# Designing a nanobody against a Rhodococcus ParB C-terminal domain protein

A surface that mixes charged side chains with hydrophobic patches poses an awkward problem: a binder has to cover the greasy parts while compensating any charges it strips of water. Our target, a centromere-binding protein ParB C-terminal domain-containing protein from Rhodococcus, offers just such a mixture.

Target sequence: MAARSESAKHPGDEPQQRKVLLSVDDDLKTRMKWTIEHTRARTGITTQQMFIRVAIEDLCLKLEKQYNGGKPFPKPADARTR

Starting nanobody: DVQLVESGGGLVQPGGSLRLSCAASGFTSSNYAIGWFRQAPGKEREFIGAIRWSGPNRYYAVSEKGRFTISRDNSKNTLYLQMNSLRPEDTAVYYCAADTEFLISLFLGKADYWGQGTLVTVSS

Computed backbone of the complex, before any changes:
Amino acid sequence: MAARSESAKHPGDEPQQRKVLLSVDDDLKTRMKWTIEHTRARTGITTQQMFIRVAIEDLCLKLEKQYNGGKPFPKPADARTR
Amino acid sequence: DVQLVESGGGLVQPGGSLRLSCAASGFTSSNYAIGWFRQAPGKEREFIGAIRWSGPNRYYAVSEKGRFTISRDNSKNTLYLQMNSLRPEDTAVYYCAADTEFLISLFLGKADYWGQGTLVTVSS
Repeated sequence: MAARSESAKHPGDEPQQRKVLLSVDDDLKTRMKWTIEHTRARTGITTQQMFIRVAIEDLCLKLEKQYNGGKPFPKPADARTR
Repeated sequence: DVQLVESGGGLVQPGGSLRLSCAASGFTSSNYAIGWFRQAPGKEREFIGAIRWSGPNRYYAVSEKGRFTISRDNSKNTLYLQMNSLRPEDTAVYYCAADTEFLISLFLGKADYWGQGTLVTVSS
């Protein structure tokens, strides 16, 4: 049994998924693959994509709790470009 | 004093629709994971899906086959479960649950807080 996710549409916003290309070393990739295989029956997380999405959510939650009073960070100022 | 209060359960005919509500209160932060579970008679409690309250994504157990949709109303601090094309096997007590630390906890069937549940009966 595998979990899935989808982005919700918000009023006034266009829904988009953007690709993030990650380079990971072999040890970390292997650690992820083996963790998925050994826990999939408990979590329902069977793909690297879902594993990464949940990991990103939990890291954001942790940092928001630690540095922003448990609230999402505001939009940052635009980066300067040339 | 965190409280999760489900409502909207009831008797519905096969093929029908129902929307459940979970009113959330008492959290010290607006940033937590919250989701839906159900437990049919004689079965283990089953994860349906979840969100991180402050994020845009919805996560579903694949067993739902796309008939259920999670949404929220930030102004009412209320999570919703829209259930369509209901079948007799959807008969269960539906629970709202939340975890203040991790979304992965809900995937594991664990949560810091649980509602008392609302009964959904699907029958002709």

Residues are numbered sequentially along each chain, without an antibody numbering scheme. Every structure and outcome here comes from a computed prediction of the interface, and nothing is measured. All mutations are in the nanobody, and each mutant is compared with the parent sequence, meaning the best design up to that point. The model cannot place the starting nanobody on the target with confidence.

## 1. Phe107 to Ile

Changing Phe107 to Ile in CDR3 makes the nanobody less likely to bind, by the model. An aromatic ring gives way to a smaller, branched side chain, but neither version docks reliably, so no particular contact can be blamed.

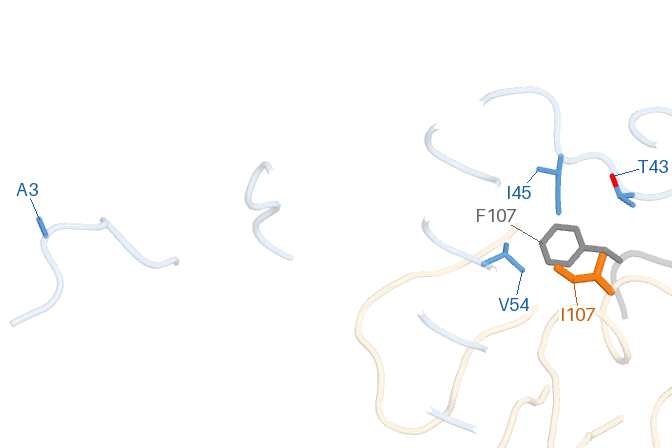
Phe107 to Ile, with the old side chain in gray, the new one in orange, and target Ala3, Thr43, Ile45 and Val54 in blue. These views use one predicted model apiece and draw its polar contacts as dashes; a bond that most other predictions lack is treated as absent in the text.

## 2. Asn57 to Tyr, Arg58 to Leu, Glu101 to Tyr

This mutant combines Asn57 to Tyr and Arg58 to Leu in CDR2 with Glu101 to Tyr in CDR3, and it comes out behind in the prediction. Removing two charges and adding hydrophobic surface leaves the placement unresolved.

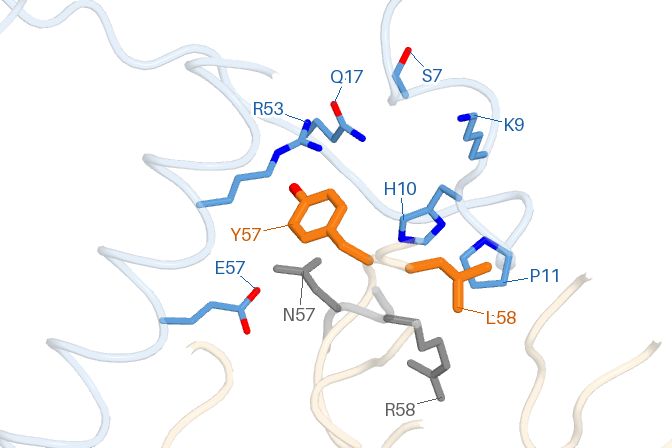
Arg58 to Leu and Asn57 to Tyr, with target residues including Ser7, His10, Arg53 and Glu57.

## 3. Ser30 to Leu, Tyr32 to His, Arg58 to Gln

With Ser30 to Leu and Tyr32 to His in CDR1, plus Arg58 to Gln in CDR2, the design trails the parent sequence in the prediction. There is no dependable complex from which to read a cause.

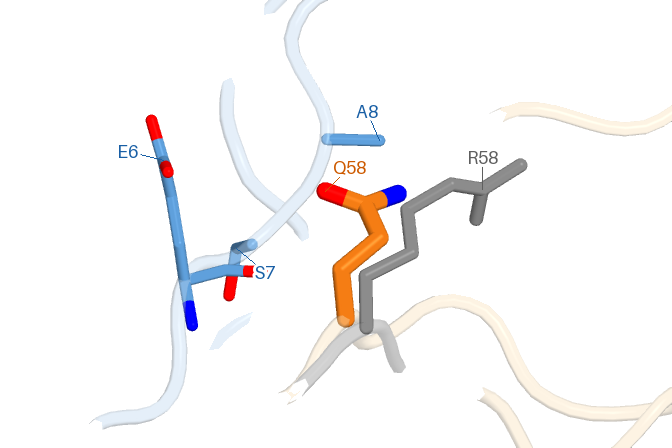
Arg58 to Gln, shown with target Glu6, Ser7 and Ala8.

## 4. Asn31 to Arg, Arg52 to Lys

Asn31 to Arg and Arg52 to Lys together lower the modelled likelihood of binding. The first adds a positive charge to CDR1, while the second keeps one in CDR2 on a shorter side chain. Docking remains too uncertain to interpret either.

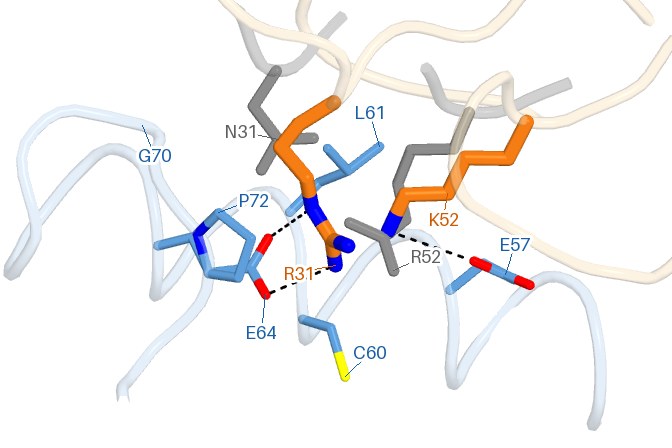
Asn31 to Arg and Arg52 to Lys, with target residues including Glu57, Leu61, Glu64 and Gly70.

## 5. Asn31 to Phe, Phe102 to Lys

Pairing Asn31 to Phe with Phe102 to Lys puts the mutant behind in the prediction. CDR1 gains an aromatic ring and CDR3 trades one for a charge, with no trustworthy contacts to explain the result. The starting nanobody is still the parent sequence.

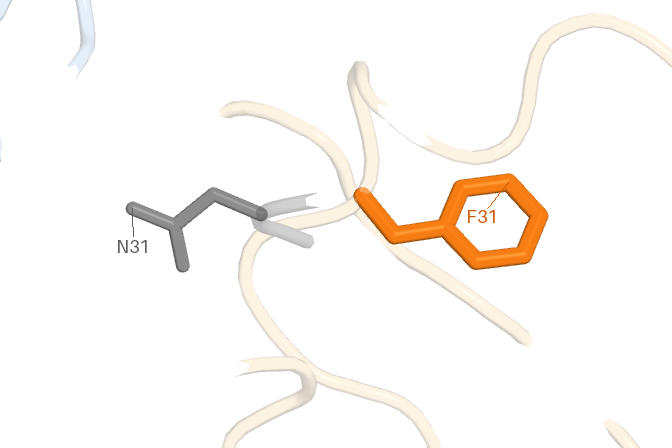
Asn31 to Phe, with the old binder laid onto the new pose and no target residue near enough to draw.

## 6. Pro56 to Arg, Ile104 to Leu

Pro56 to Arg in CDR2 and Ile104 to Leu in CDR3 bring the mutant out ahead in the prediction, and both are carried forward. The model now settles on a placement. Binder Arg56 rests against target Pro15, and the backbone of binder Leu104 hydrogen bonds to Asp58 on a target helix.

Replacing proline frees the backbone, and leucine branches farther from the main chain than isoleucine does. Either change could help a loop fit, and this mutant cannot separate them.

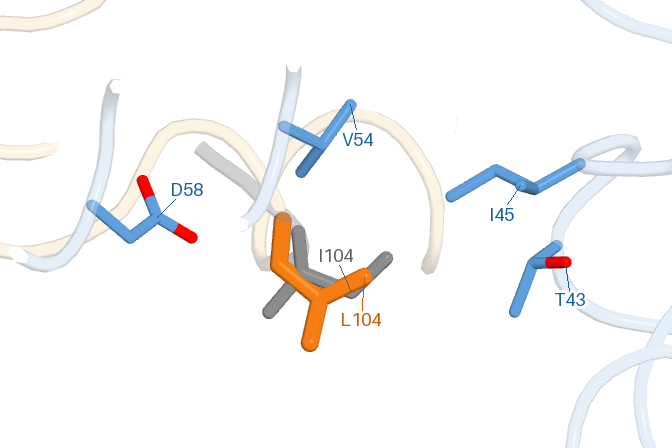
Ile104 to Leu, shown with target Thr43, Ile45, Val54 and Asp58.

## 7. Phe107 to Met

Mutating Phe107 to Met leaves the nanobody less likely to bind, by the model. In the parent sequence, the ring lies against a hydrophobic patch formed by target Ala3, Ile45 and Val54. With methionine, the placement becomes uncertain again. Since isoleucine also falls behind here, the patch seems to prefer a broad, rigid ring to an aliphatic chain.

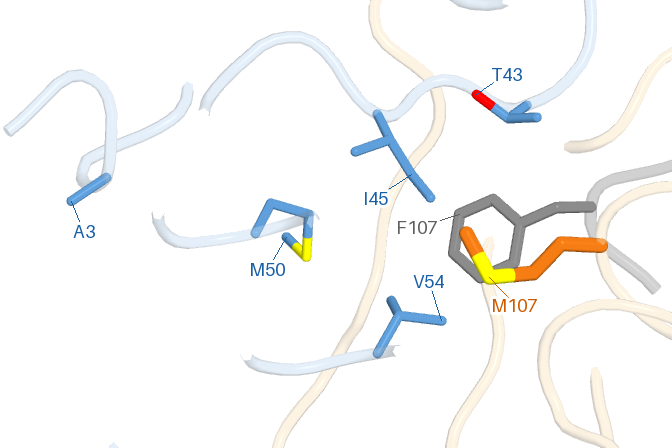
Phe107 to Met, with target Ala3, Thr43, Ile45, Met50 and Val54.

## 8. Ser30 to Arg, Asn31 to Tyr, Glu101 to Asp

The combination of Ser30 to Arg, Asn31 to Tyr and Glu101 to Asp comes out behind in the prediction. Beforehand, binder Ser30 grazes target Gly70 and Pro72, binder Asn31 touches target Leu61 and hydrogen bonds to target Glu64, and binder Glu101 forms a salt bridge with target Lys65.

The mutant has no reliable docking. The larger CDR1 residues may crowd the target, or the shorter aspartate may struggle to reach the lysine.

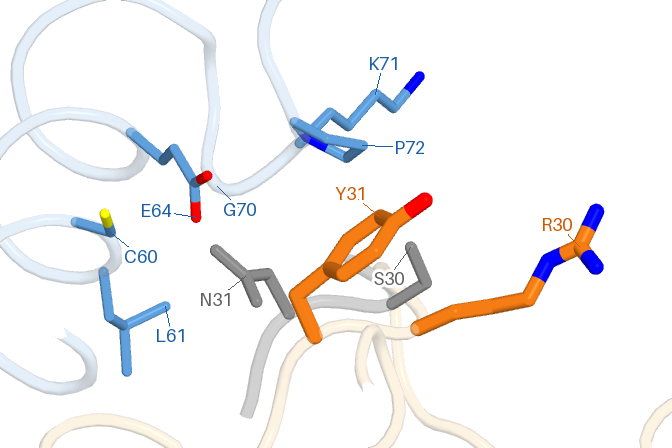
Asn31 to Tyr and Ser30 to Arg, with target residues including Leu61, Glu64, Gly70 and Pro72.

## 9. Leu108 to Ile

Leu108 to Ile in CDR3 comes out about level in the prediction. Isoleucine sits more fully against target Thr43, which leucine only brushes, and binder Arg58 picks up a contact with target Ala8. The added contact brings no clear advantage, so the parent sequence stays as it is.

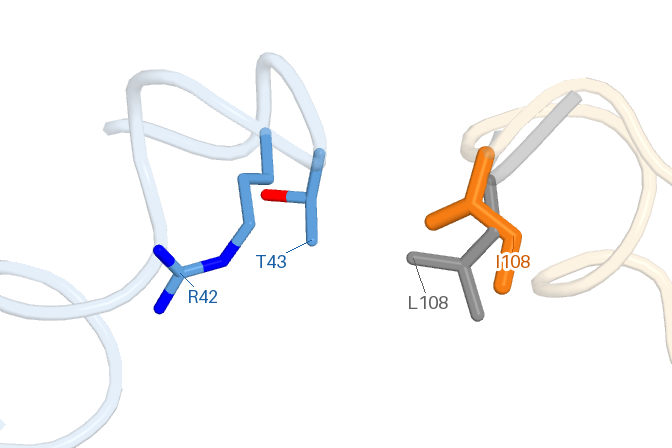
Leu108 to Ile, shown with target Arg42 and Thr43.

## 10. Arg52 to Ile

Changing Arg52 to Ile makes the nanobody far more likely to bind, by the model, and this becomes the parent sequence. The arginine lies against target Glu57 and Leu61 and forms salt bridges with target Glu57 and Glu64. Isoleucine keeps the packing and gives up the salt bridges. Elsewhere, binder Ser30 gains a main-chain hydrogen bond with the backbone of target Gly70.

Why would losing salt bridges help? Charged groups must shed water to pair up, and a long side chain loses freedom when pinned down. A compact hydrophobic residue plausibly covers target Leu61 at less cost, and it may also let CDR1 settle closer.

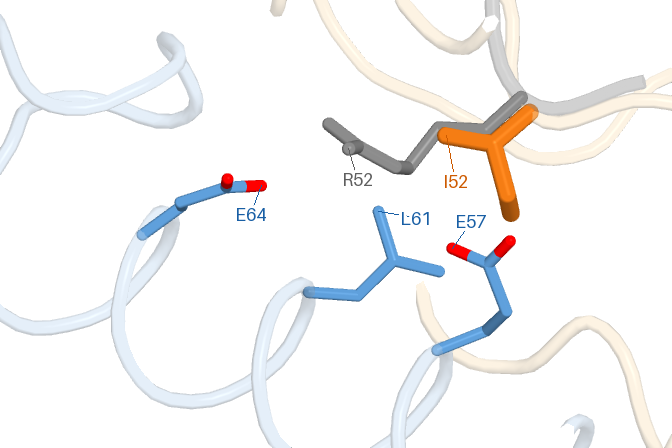
Arg52 to Ile, with target Glu57, Leu61 and Glu64.

## 11. Ala33 to Pro, Leu108 to Ile, Lys110 to Arg

Together, Ala33 to Pro, Leu108 to Ile and Lys110 to Arg move the design ahead in the prediction, and all three are kept. Binder Pro33 meets target Leu61, whereas alanine has no consistent partner. Binder position 108 touches target Thr43 either way, and position 110 makes no lasting contact. Meanwhile, binder Val62 gains contact with target Ala3, and binder Ile52 loses its contact with target Glu57.

Proline is a tempting explanation, since it adds nonpolar contact and may stiffen CDR1, but its effect is not isolated.

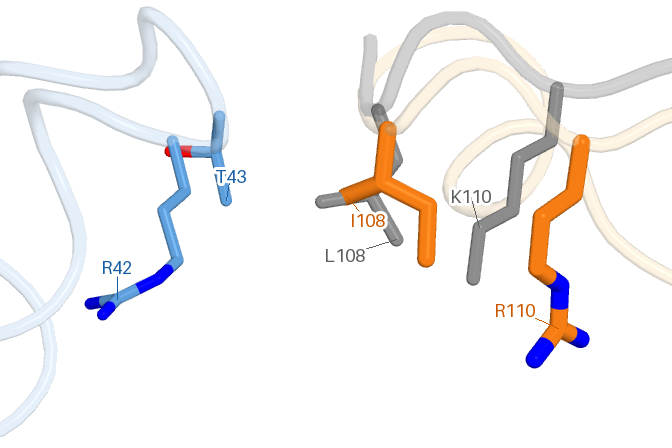
Leu108 to Ile and Lys110 to Arg, shown with target Arg42 and Thr43.

## 12. Arg56 to Pro

Reverting Arg56 to Pro leaves the nanobody about as likely to bind, by the model. Arginine skims target residues Glu6 through Ala8 and Asp13 through Pro15, while proline has no stable contact, so those glancing touches appear dispensable. This hints that Leu104 matters more in mutant 6, although the surrounding sequence has since changed. The parent sequence keeps Arg56.

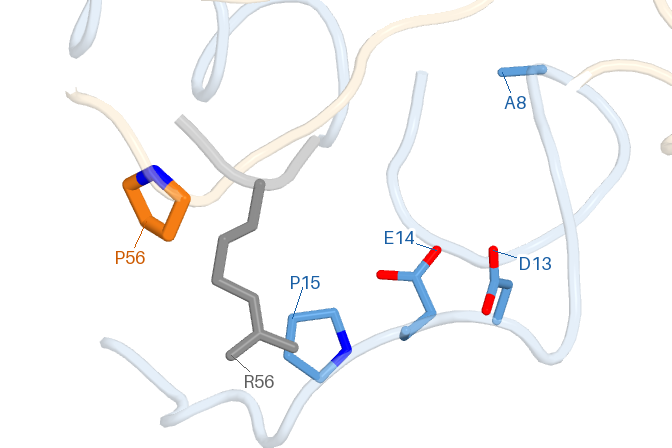
Arg56 to Pro, with target Ala8, Asp13, Glu14 and Pro15.

## 13. Ile52 to Arg, Leu104 to Ile

Two reversions, Ile52 to Arg and Leu104 to Ile, put the mutant far behind in the prediction. Arginine regains its salt bridge with target Glu57 and still touches target Leu61. Binder Ile104 keeps the backbone hydrogen bond to target Asp58 and adds packing against that residue and target Val54. However, binder Asn31 loses a backbone hydrogen bond with target Gly70.

Given mutant 10, position 52 probably accounts for much of the drop, leaving the share of position 104 unknown.

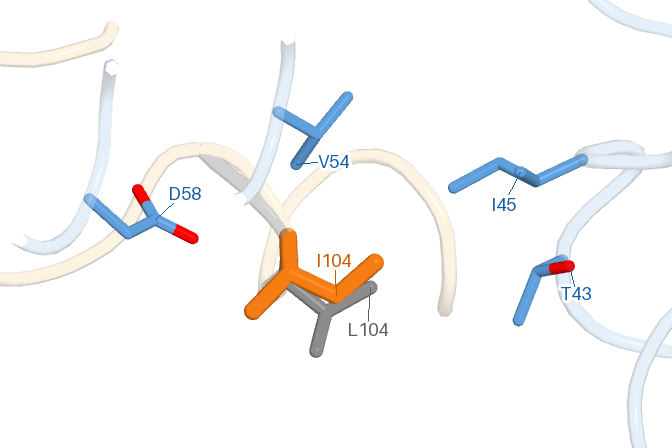
Leu104 to Ile, shown with target Thr43, Ile45, Val54 and Asp58.

## 14. Tyr32 to Glu, Pro33 to Phe

With Tyr32 to Glu and Pro33 to Phe, binding becomes far less likely, by the model. In the parent sequence, binder Pro33 sits against target Leu61 and binder Tyr32 just reaches it. The mutant can no longer be placed with confidence. Phenylalanine may be too bulky for the space, and glutamate may be repelled by the acidic target helix, but either could be responsible.

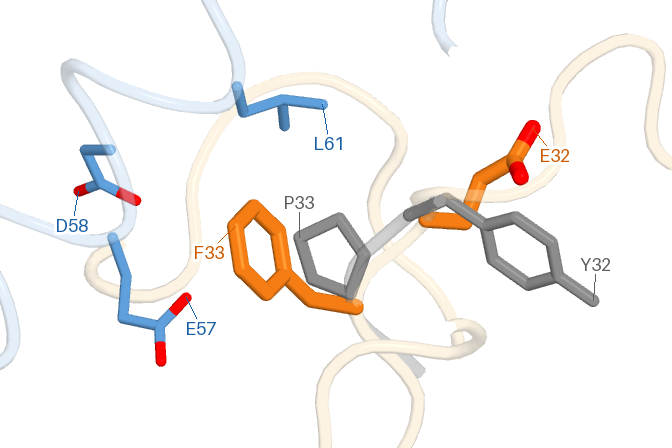
Pro33 to Phe and Tyr32 to Glu, with target Glu57, Asp58 and Leu61.

## 15. Ile52 to Arg, Arg56 to Pro, Arg110 to Lys

The mutant carrying Ile52 to Arg, Arg56 to Pro and Arg110 to Lys falls a long way behind in the prediction. Binder Arg52 touches target Leu61 and Glu57, forming a salt bridge with the latter. Binder Pro56 makes a backbone hydrogen bond with target Ala8, and binder Lys110 has no steady partner.

As in mutant 13, the backbone bond between binder Asn31 and target Gly70 disappears. Arg52 is the mutation they share, which makes it the likeliest cause.

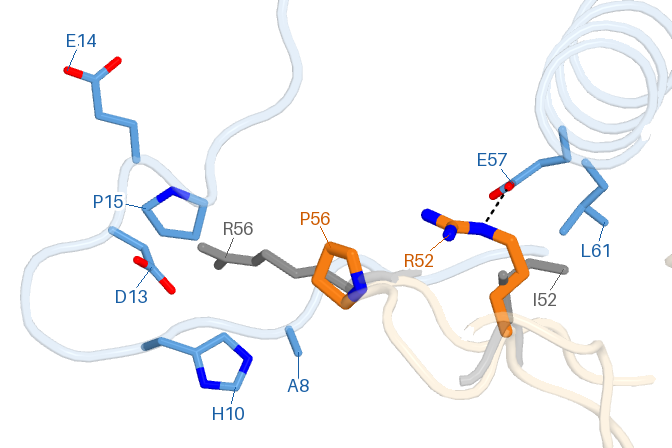
Arg56 to Pro and Ile52 to Arg, with target residues including Ala8, Pro15, Glu57 and Leu61.

## 16. Ile52 to His

On its own, Ile52 to His makes the nanobody much less likely to bind, by the model. Histidine leans against target Glu57 and hydrogen bonds to it, but loses contact with target Leu61. Arginine does reach that leucine and also fares poorly, so touching it is evidently insufficient. The reading that fits both is that this position prefers a compact, nonpolar side chain.

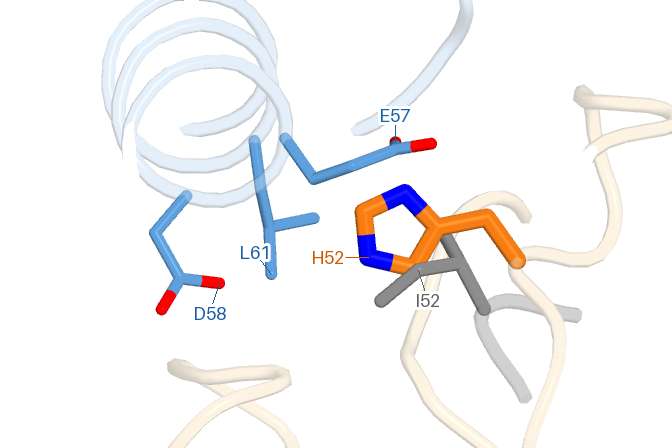
Ile52 to His, shown with target Glu57, Asp58 and Leu61.

## 17. Arg58 to Asn, Leu103 to Phe

Arg58 to Asn combined with Leu103 to Phe comes out behind in the prediction, and neither is kept. Binder position 58 retains its backbone bond with target Glu6, and binder position 103 still touches target Glu57 and bonds through its backbone to target Asp58. Nearby, binder Leu104 gains contact with target Val54 while binder Phe102 loses contact with target Asp58. CDR3 may be shifting around the larger ring, but the contacts do not clearly explain the loss.

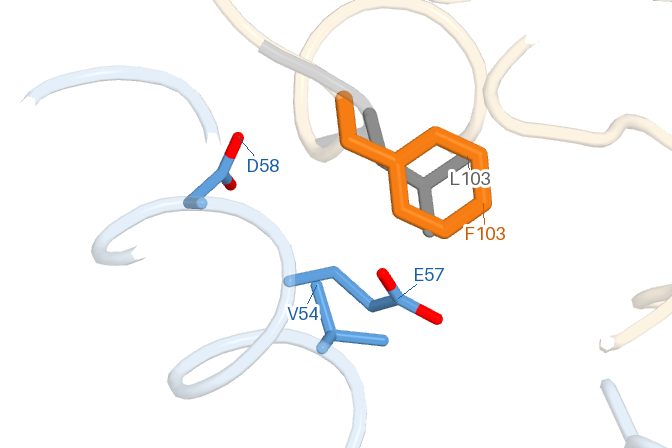
Leu103 to Phe, with target Val54, Glu57 and Asp58.

## What this target wants from a binder

The best design is mutant 11, which differs from the start by Ala33 to Pro, Arg52 to Ile, Pro56 to Arg, Ile104 to Leu, Leu108 to Ile and Lys110 to Arg. It comes out far ahead of the starting nanobody in the prediction, with an interface modelled at moderate confidence.

Final sequence: DVQLVESGGGLVQPGGSLRLSCAASGFTSSNYPIGWFRQAPGKEREFIGAIIWSGRNRYYAVSEKGRFTISRDNSKNTLYLQMNSLRPEDTAVYYCAADTEFLLSLFIGRADYWGQGTLVTVSS

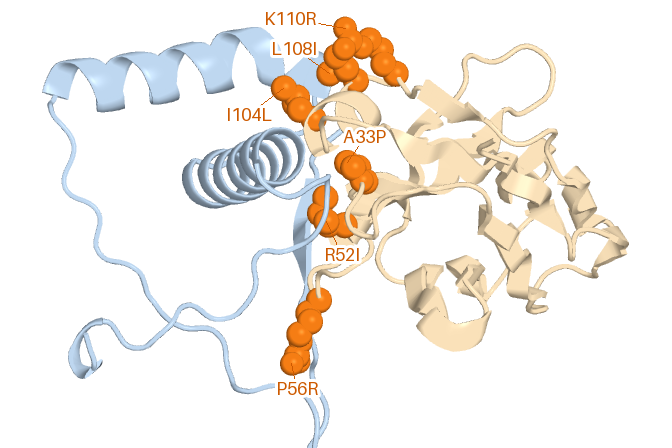
The whole final complex, with the target in pale blue, the binder in pale orange and the side chains that differ from the start as orange spheres.

The predictions favor compact, nonpolar cover for target Leu61, supplied by binder Ile52 and Pro33, with the clearest evidence for Ile52. They also favor an aromatic ring at binder position 107, against target Ala3, Ile45 and Val54.

Much of the modelled polar recognition uses the main chain. The backbones of binder Leu103 and Leu104 bond to target Asp58, with binder Phe102 packed alongside. Binder Arg58, Tyr60 and Val62 pair backbone to backbone with target Glu6, Arg4 and Ala2, respectively, as binder Asn31 does with target Gly70. The best design also keeps polar links from binder Asn31 to target Glu64, binder Tyr59 to target Glu57, and binder Glu101 to target Lys65, though none is tested alone. Binder position 56 tolerates arginine or proline, and position 108 leucine or isoleucine.

The predictions argue against replacing binder Phe107 with an aliphatic residue and, more tentatively, against adding bulk or charge to CDR1. Above all, they disfavor a charged or polar residue at binder position 52, even when it offers a salt bridge or hydrogen bond to the target's acidic helix.